# Side-chain chemistry of a minibinder against a Paenibacillus carbohydrate-binding protein

The site on this Paenibacillus carbohydrate-binding protein is mostly loop, mixing nonpolar side chains with exposed backbone groups. A helical binder must cover the former without leaving the latter short of hydrogen-bond partners. All structures and binding effects described here are computed, not measured.

Target: MTAKSSTSVSLSWTASTDNVGVTGYTITYGASSVNVSGTNTAISGLTPNTSYQFTVTARDAAGNISTGTTINVTTDAGGGGNSQGWAANVSYKANDEVAYGGKTYICRQPHTSLPGWEPPNVPALWQVKQI

Starting 83-residue minibinder: SLYALRAKIEDFFFIAPILMDQARSELRAVRNGSAGARRRVKSKNRRVMASPFAQIRRLAKNMPDFREMLARNEARFDRLMAQ

Initially, binder helices 1 and 2 lie against the target around its Leu114, Trp117, Val122 and Leu125. Each variant is built on, and compared with, the best design so far, called the incumbent. Mutated residues always belong to the binder, and their contact partners to the target.

## p.Lys44Arg + p.Gln55Met + p.Asn73Asp

In helix 2, Lys44 lies against Asn121 and hydrogen-bonds to its backbone, while Gln55 grazes Leu114 and Pro115. Asn73, in helix 3, has no persistent partner. The variant outperforms in silico and becomes the incumbent. Arg44 keeps the packing without the hydrogen bond, Met55 brushes Leu114, and Asp73 stays uninvolved. Methionine may suit a leucine neighbour better than an amide does, but the contacts show no clear gain.

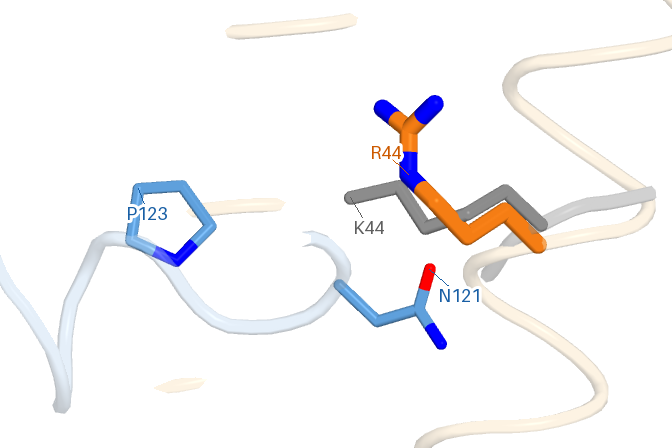
The p.Lys44Arg site near Asn121 and Pro123, with the old side chain gray, the new one orange and target residues blue, as in all close-ups. Only one of the repeated predictions is pictured each time, with dashes for its possible hydrogen bonds; some don't hold up in repeat predictions, and the text doesn't count them.

## p.Phe14Gly + p.Leu19Phe

In helix 1, Phe14 skims Gln109 and Leu19 rests on Trp117 and Leu125. This variant is expected to be a much weaker binder. It has no reliable modelled placement; glycine may loosen the helix, or the phenyl ring may crowd the interface.

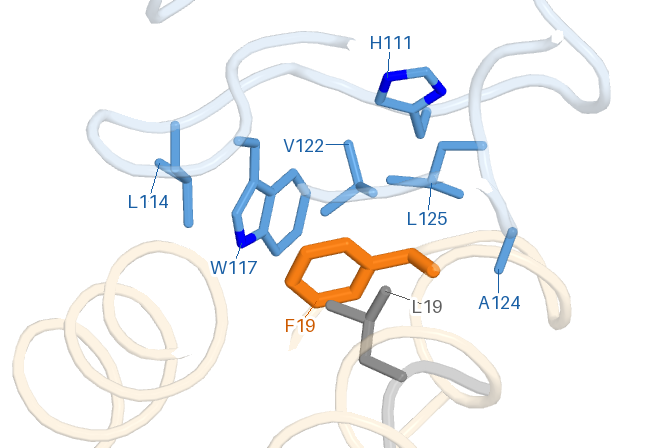
The p.Leu19Phe mutation, overlaid on the incumbent's pose, near Trp117, Val122 and Leu125.

## p.Gln22Glu + p.Arg44Lys + p.Val48Ala

Gln22, in helix 1, contacts Val122 through Ala124 and hydrogen-bonds to the backbone of Asn121 and Ala124. Arg44 meets Asn121, while Val48 touches Val122 and makes a backbone hydrogen bond to Trp117. The mutations are predicted to impair binding severely. The binding geometry becomes uncertain. Glutamate cannot donate hydrogen bonds as glutamine does, and alanine offers less nonpolar surface, so either could contribute.

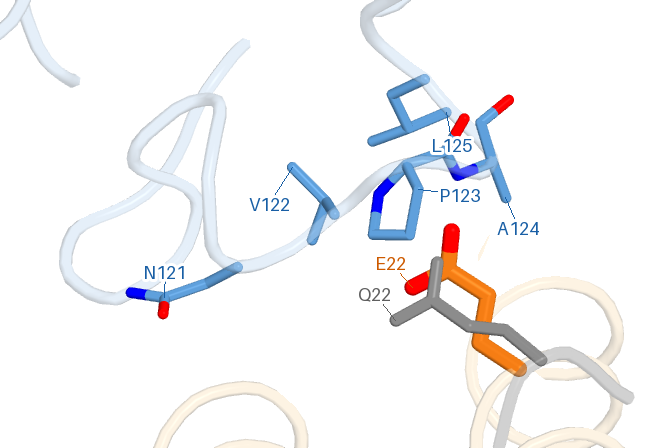
The p.Gln22Glu mutation, overlaid on the incumbent's pose, beside Asn121 through Leu125.

## p.Asn45Tyr + p.Pro52Ala + p.Phe66Leu

Pro52, in helix 2, sits on Leu114 and Trp117; neither Asn45 in that helix nor Phe66 in helix 3 engages the target steadily. Together the mutations are predicted to boost binding, and all are carried forward. Tyr45 grazes Asn121 and Pro123, Ala52 touches its partners only lightly, and Leu66 remains apart. Ile15 and Ile18 gain Gln109 and Val48 gains Trp117, although Gln22 loses Val122 and both hydrogen bonds. Removing a helical proline may let the binder settle differently.

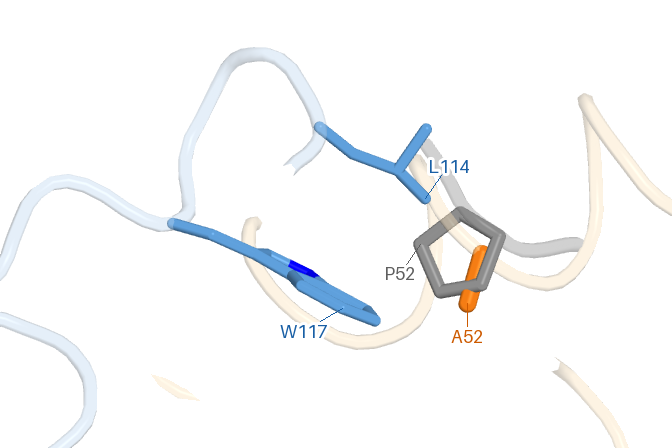
The p.Pro52Ala site beside Leu114 and Trp117.

## p.Glu26Leu + p.Met55Ile

Glu26, in helix 1, brushes Pro123, and Met55 now packs against Leu114. The variant underperforms in silico by a wide margin. Leu26 finds no steady partner and Ile55 shifts to Pro115. Despite gains elsewhere, Phe12 loses Leu114, and Arg44 loses the Asn121 hydrogen bond it makes in the incumbent. Poorer coverage of Leu114 is one possible cause.

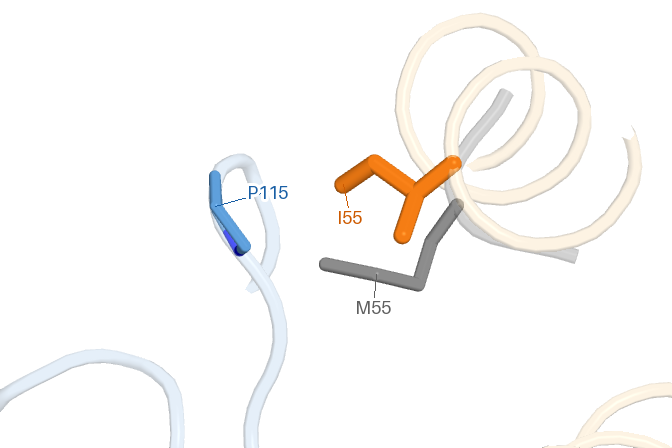
The p.Met55Ile site near Pro115, with the incumbent overlaid on the variant's pose.

## p.Phe12Tyr + p.Ser51Pro + p.Gln55's return, p.Met55Gln

Phe12, in helix 1, covers Leu114 and Trp117. Ser51 and Met55 both contact Leu114, and Ser51 hydrogen-bonds to the Pro115 backbone. The combination is predicted to diminish binding. Tyr12 keeps both partners, but Pro51 and Gln55 make only glancing contact. The hydrogen bond disappears, as does a salt bridge from binder Arg47 to Glu118, suggesting a looser helix 2.

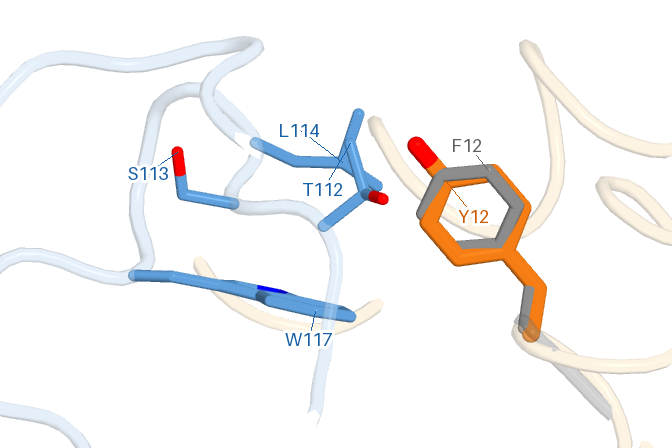
The p.Phe12Tyr site near Thr112, Leu114 and Trp117, with the incumbent overlaid on the variant's pose.

## p.Pro17Gly + p.Met69Arg

Neither Pro17 in helix 1 nor Met69 in helix 3 has a lasting target contact. The resulting design is expected to be a stronger binder and becomes the incumbent. Neither replacement engages the target, so contacts do not explain the gain; an effect on the binder's own fold is possible.

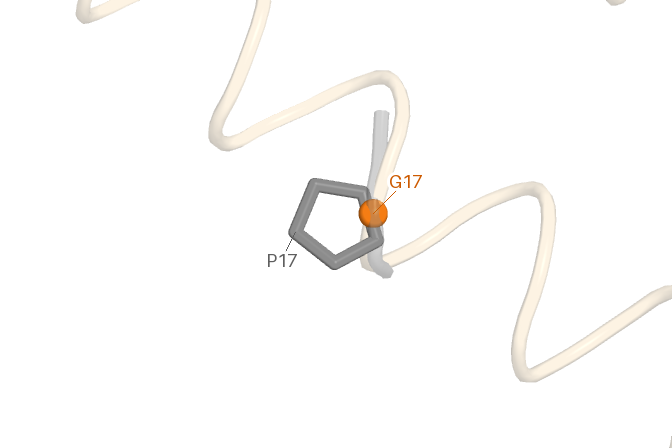
The p.Pro17Gly site, with no target residue close enough to draw.

## p.Phe12Lys + p.Ser51His

Phe12 spans Thr112, Leu114 and Trp117, while Ser51 touches Leu114 and bonds to the Pro115 backbone. This pair underperforms in silico. Lys12 merely brushes Thr112; His51 keeps the hydrogen bond but lies against Pro115 and Gly116. Both leave Leu114, and the lost nonpolar coverage probably matters.

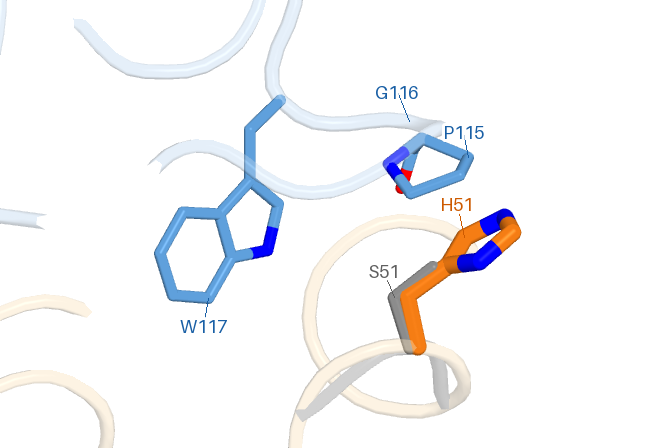
The p.Ser51His site beside Pro115, Gly116 and Trp117, with the incumbent overlaid on the variant's pose.

## p.Arg44Lys + p.Arg47Phe + p.Val48Tyr

Along helix 2, Arg44 hydrogen-bonds to Asn121, Arg47 contacts Gly116 and pairs with Glu118, and Val48 sits against Trp117 and Val122. These mutations are predicted to diminish binding sharply. No dependable pose emerges. Phenylalanine cannot form the salt bridge, and tyrosine may not fit the space valine fills.

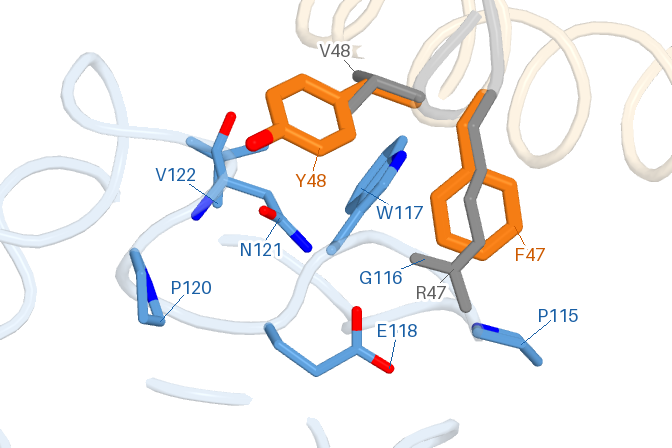
The p.Val48Tyr + p.Arg47Phe mutations, overlaid on the incumbent's pose, near Trp117, Glu118 and Val122.

## p.Phe12Leu + p.Ile18Glu + p.Leu19Trp

In helix 1, Phe12 covers Thr112, Leu114 and Trp117, Ile18 meets Gln109, and Leu19 contacts Trp117, Val122 and Leu125. A far weaker binder is expected. Its position on the target is unresolved. Removing one ring, adding a larger one and introducing a charge could each disrupt this nonpolar face.

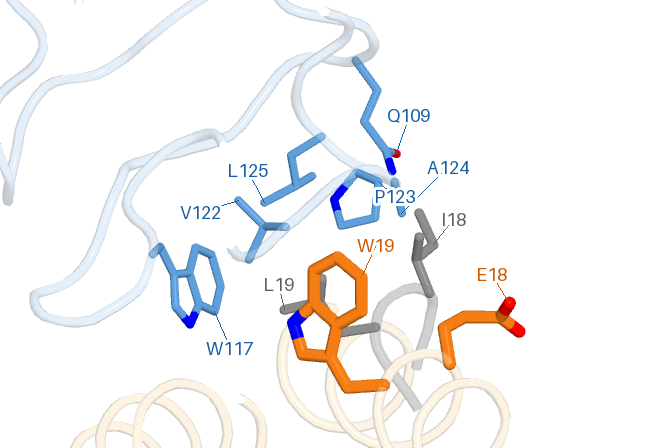
The p.Leu19Trp + p.Ile18Glu sites near Gln109, Trp117, Val122 and Leu125.

## p.Phe14Thr + p.Gln22Met + p.Arg44His

Phe14 grazes Gln109, Gln22 rests on Ala124, and Arg44 bonds to the Asn121 backbone. The set is predicted to impair binding. Thr14 has no steady contact, Met22 spreads across Val122 through Ala124, and His44 preserves the hydrogen bond. Ala52 gains Trp117, but Val48 loses it and Ile15 loses Gln109, which may outweigh the added packing.

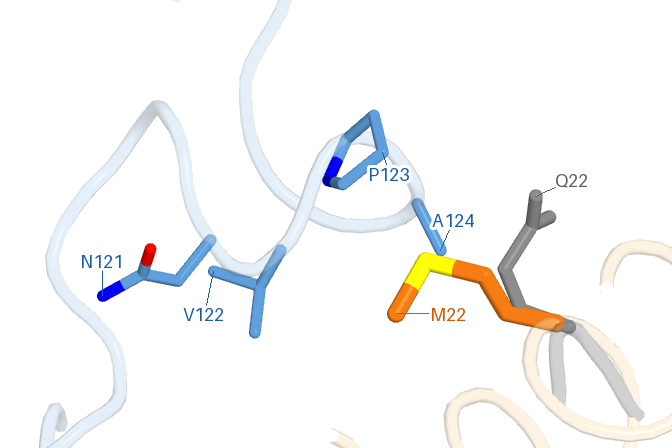
The p.Gln22Met site beside Asn121 through Ala124, with the incumbent overlaid on the variant's pose.

## p.Tyr45Leu + p.Ala52Asp

Tyr45 lightly touches Pro123, as Ala52 does Leu114 and Trp117. In silico, the variant underperforms. Leu45 disengages and Asp52 presses against Trp117. Gln22 regains contacts, but Phe12 loses Trp117 and Ile15 loses Gln109. A carboxylate against the indole ring probably pays a cost for shedding water.

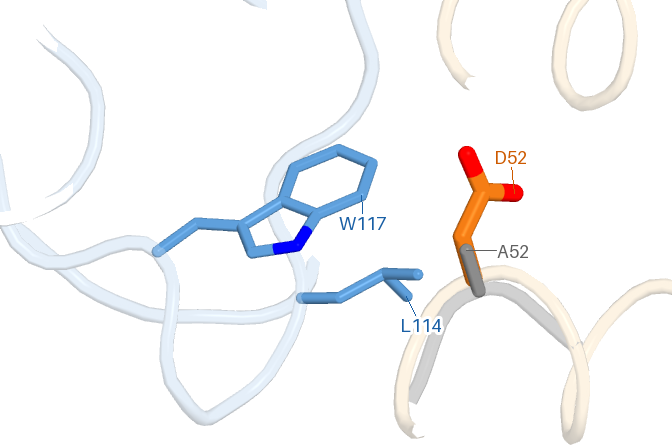
The p.Ala52Asp site beside Leu114 and Trp117, with the incumbent overlaid on the variant's pose.

## p.Phe14Ile + p.Leu19Arg + p.Arg47Gln

Phe14 skims Gln109, Leu19 sits among Trp117, Val122 and Leu125, and Arg47 pairs with Glu118. The mutations are predicted to impair binding greatly. The complex cannot be modelled with confidence. Arginine would bring charge into a nonpolar cluster, while glutamine gives up the salt bridge.

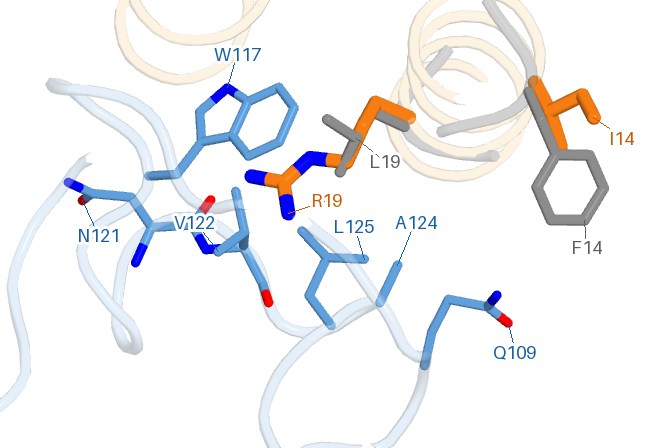
The p.Leu19Arg + p.Phe14Ile mutations, overlaid on the incumbent's pose, near Gln109, Trp117 and Leu125.

## p.Ile15Thr + p.Val48Pro

Ile15, in helix 1, reaches Gln109, His111, Trp117 and Leu125, and Val48 contacts Trp117 and Val122. The variant is expected to be a much weaker binder. Thr15 retains only Trp117 and Leu125. Pro48 keeps Val122 and the backbone hydrogen bond but stops packing on Trp117, while Arg44 loses Asn121 and Ser51 loses Leu114. Proline may distort helix 2, and threonine adds polarity to a nonpolar patch.

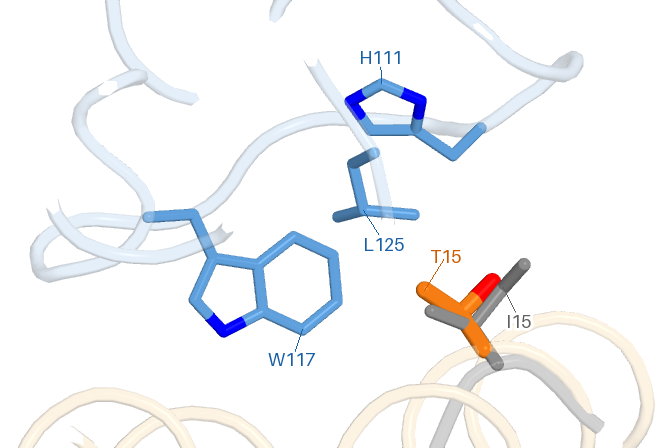
The p.Ile15Thr site near His111, Trp117 and Leu125, with the incumbent overlaid on the variant's pose.

## p.Ile15Val + p.Arg47Lys

Ile15 bridges Gln109, His111, Trp117 and Leu125; Arg47 contacts Gly116 and Glu118. Predicted binding is essentially unchanged, and the incumbent stays. Val15 gives up only Gln109, Lys47 has no steady partner, and Phe12 loses Trp117. Valine apparently preserves enough nonpolar contact, and the salt bridge seems dispensable here.

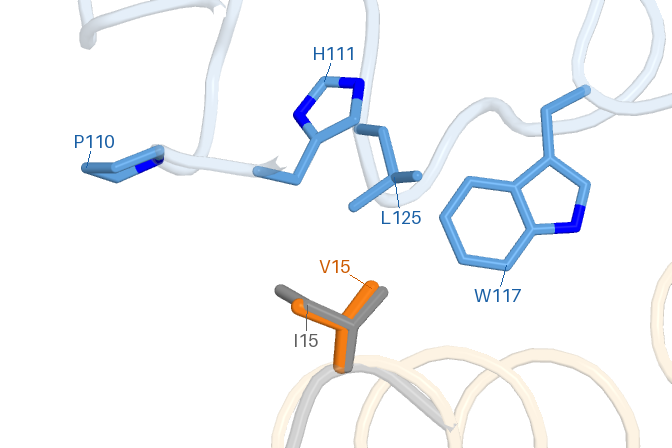
The p.Ile15Val site near His111, Trp117 and Leu125, with the incumbent overlaid on the variant's pose.

## p.Phe12Leu + p.Glu26Gln

Phe12 lies across Thr112, Leu114 and Trp117, while Glu26 grazes Pro123. The pair is predicted to diminish binding. Leu12 only brushes Leu114 and Trp117, Gln26 disengages, and Arg44 loses its hydrogen bond, although Gln22 gains one. Leucine may lack the ring's reach across this patch.

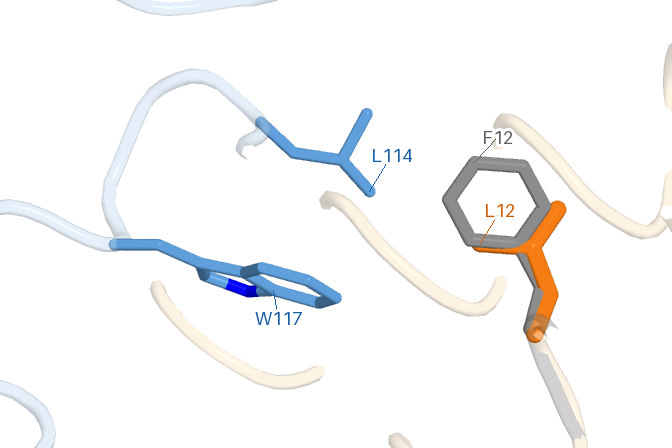
The p.Phe12Leu site beside Leu114 and Trp117, with the incumbent overlaid on the variant's pose.

## p.Leu19Phe + p.Arg47Lys

Leu19 contacts Trp117, Val122 and Leu125, and Arg47 meets Gly116 and Glu118. The variant is expected to be a weaker binder. Phe19 keeps the same partners, while Lys47 loses both. Because Lys47 was tolerated alongside Val15, suspicion falls on Phe19, whose flat ring may fit less well than leucine.

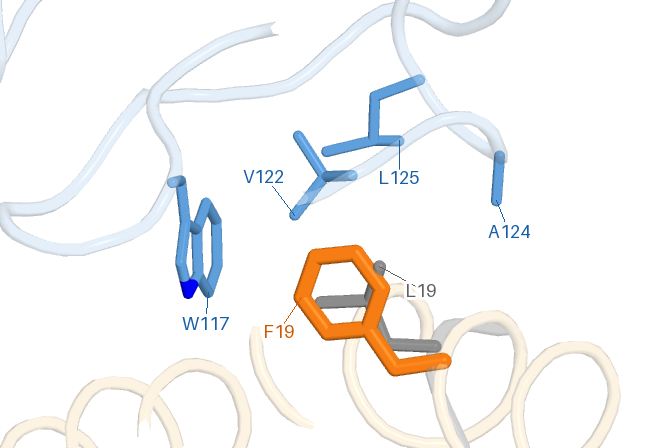
The p.Leu19Phe site among Trp117, Val122, Ala124 and Leu125.

## p.Asp11Pro + p.Gln22Asn + p.Gly33Ser

Gln22 rests on Ala124; Asp11 in helix 1 and Gly33 in a loop have no steady partners in the incumbent. This variant underperforms in silico. Asn22 keeps Ala124, and Pro11 and Ser33 remain uninvolved, but Phe12 loses Trp117. Proline may disturb the helix beside Phe12, though the tolerated Val15 variant lost that contact too.

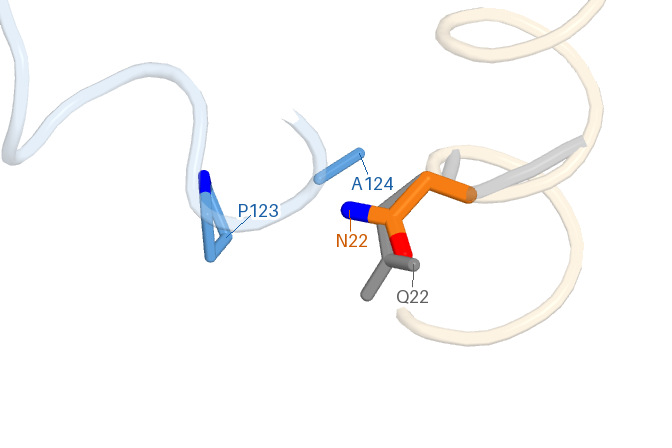
The p.Gln22Asn site beside Pro123 and Ala124.

## The best design

The best design carries p.Pro17Gly + p.Lys44Arg + p.Asn45Tyr + p.Pro52Ala + p.Gln55Met + p.Phe66Leu + p.Met69Arg + p.Asn73Asp. It is expected to be a much stronger binder than the starting design, and its interface is modelled with confidence.

Final sequence: SLYALRAKIEDFFFIAGILMDQARSELRAVRNGSAGARRRVKSRYRRVMASAFAMIRRLAKNMPDLRERLARDEARFDRLMAQ

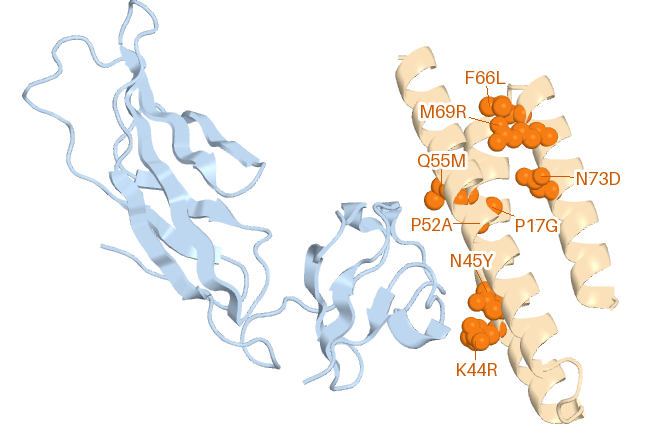
The final complex, with the target pale blue, the binder pale orange and side chains that differ from the start as orange spheres.

## What the target wants

No mutation was tested alone, so individual preferences are inferences. The predictions favor nonpolar coverage of target Trp117 and its neighbours: on the binder, phenylalanine at 12, isoleucine or valine at 15, leucine at 19 and valine at 48. Ser51 and Met55 cover target Leu114, with a small, uncharged alanine at 52.

At the rim, they favor keeping binder Ile18 against target Gln109, Gln22 against Ala124, and the hydrogen bonds from Arg44 and Ser51 to the backbone of Asn121 and Pro115. The salt bridge from binder Arg47 to target Glu118 appears optional.

The predictions argue against charge at binder positions 12, 19 and 52, aromatic bulk at 19 or 48, and new prolines in the contacting helices.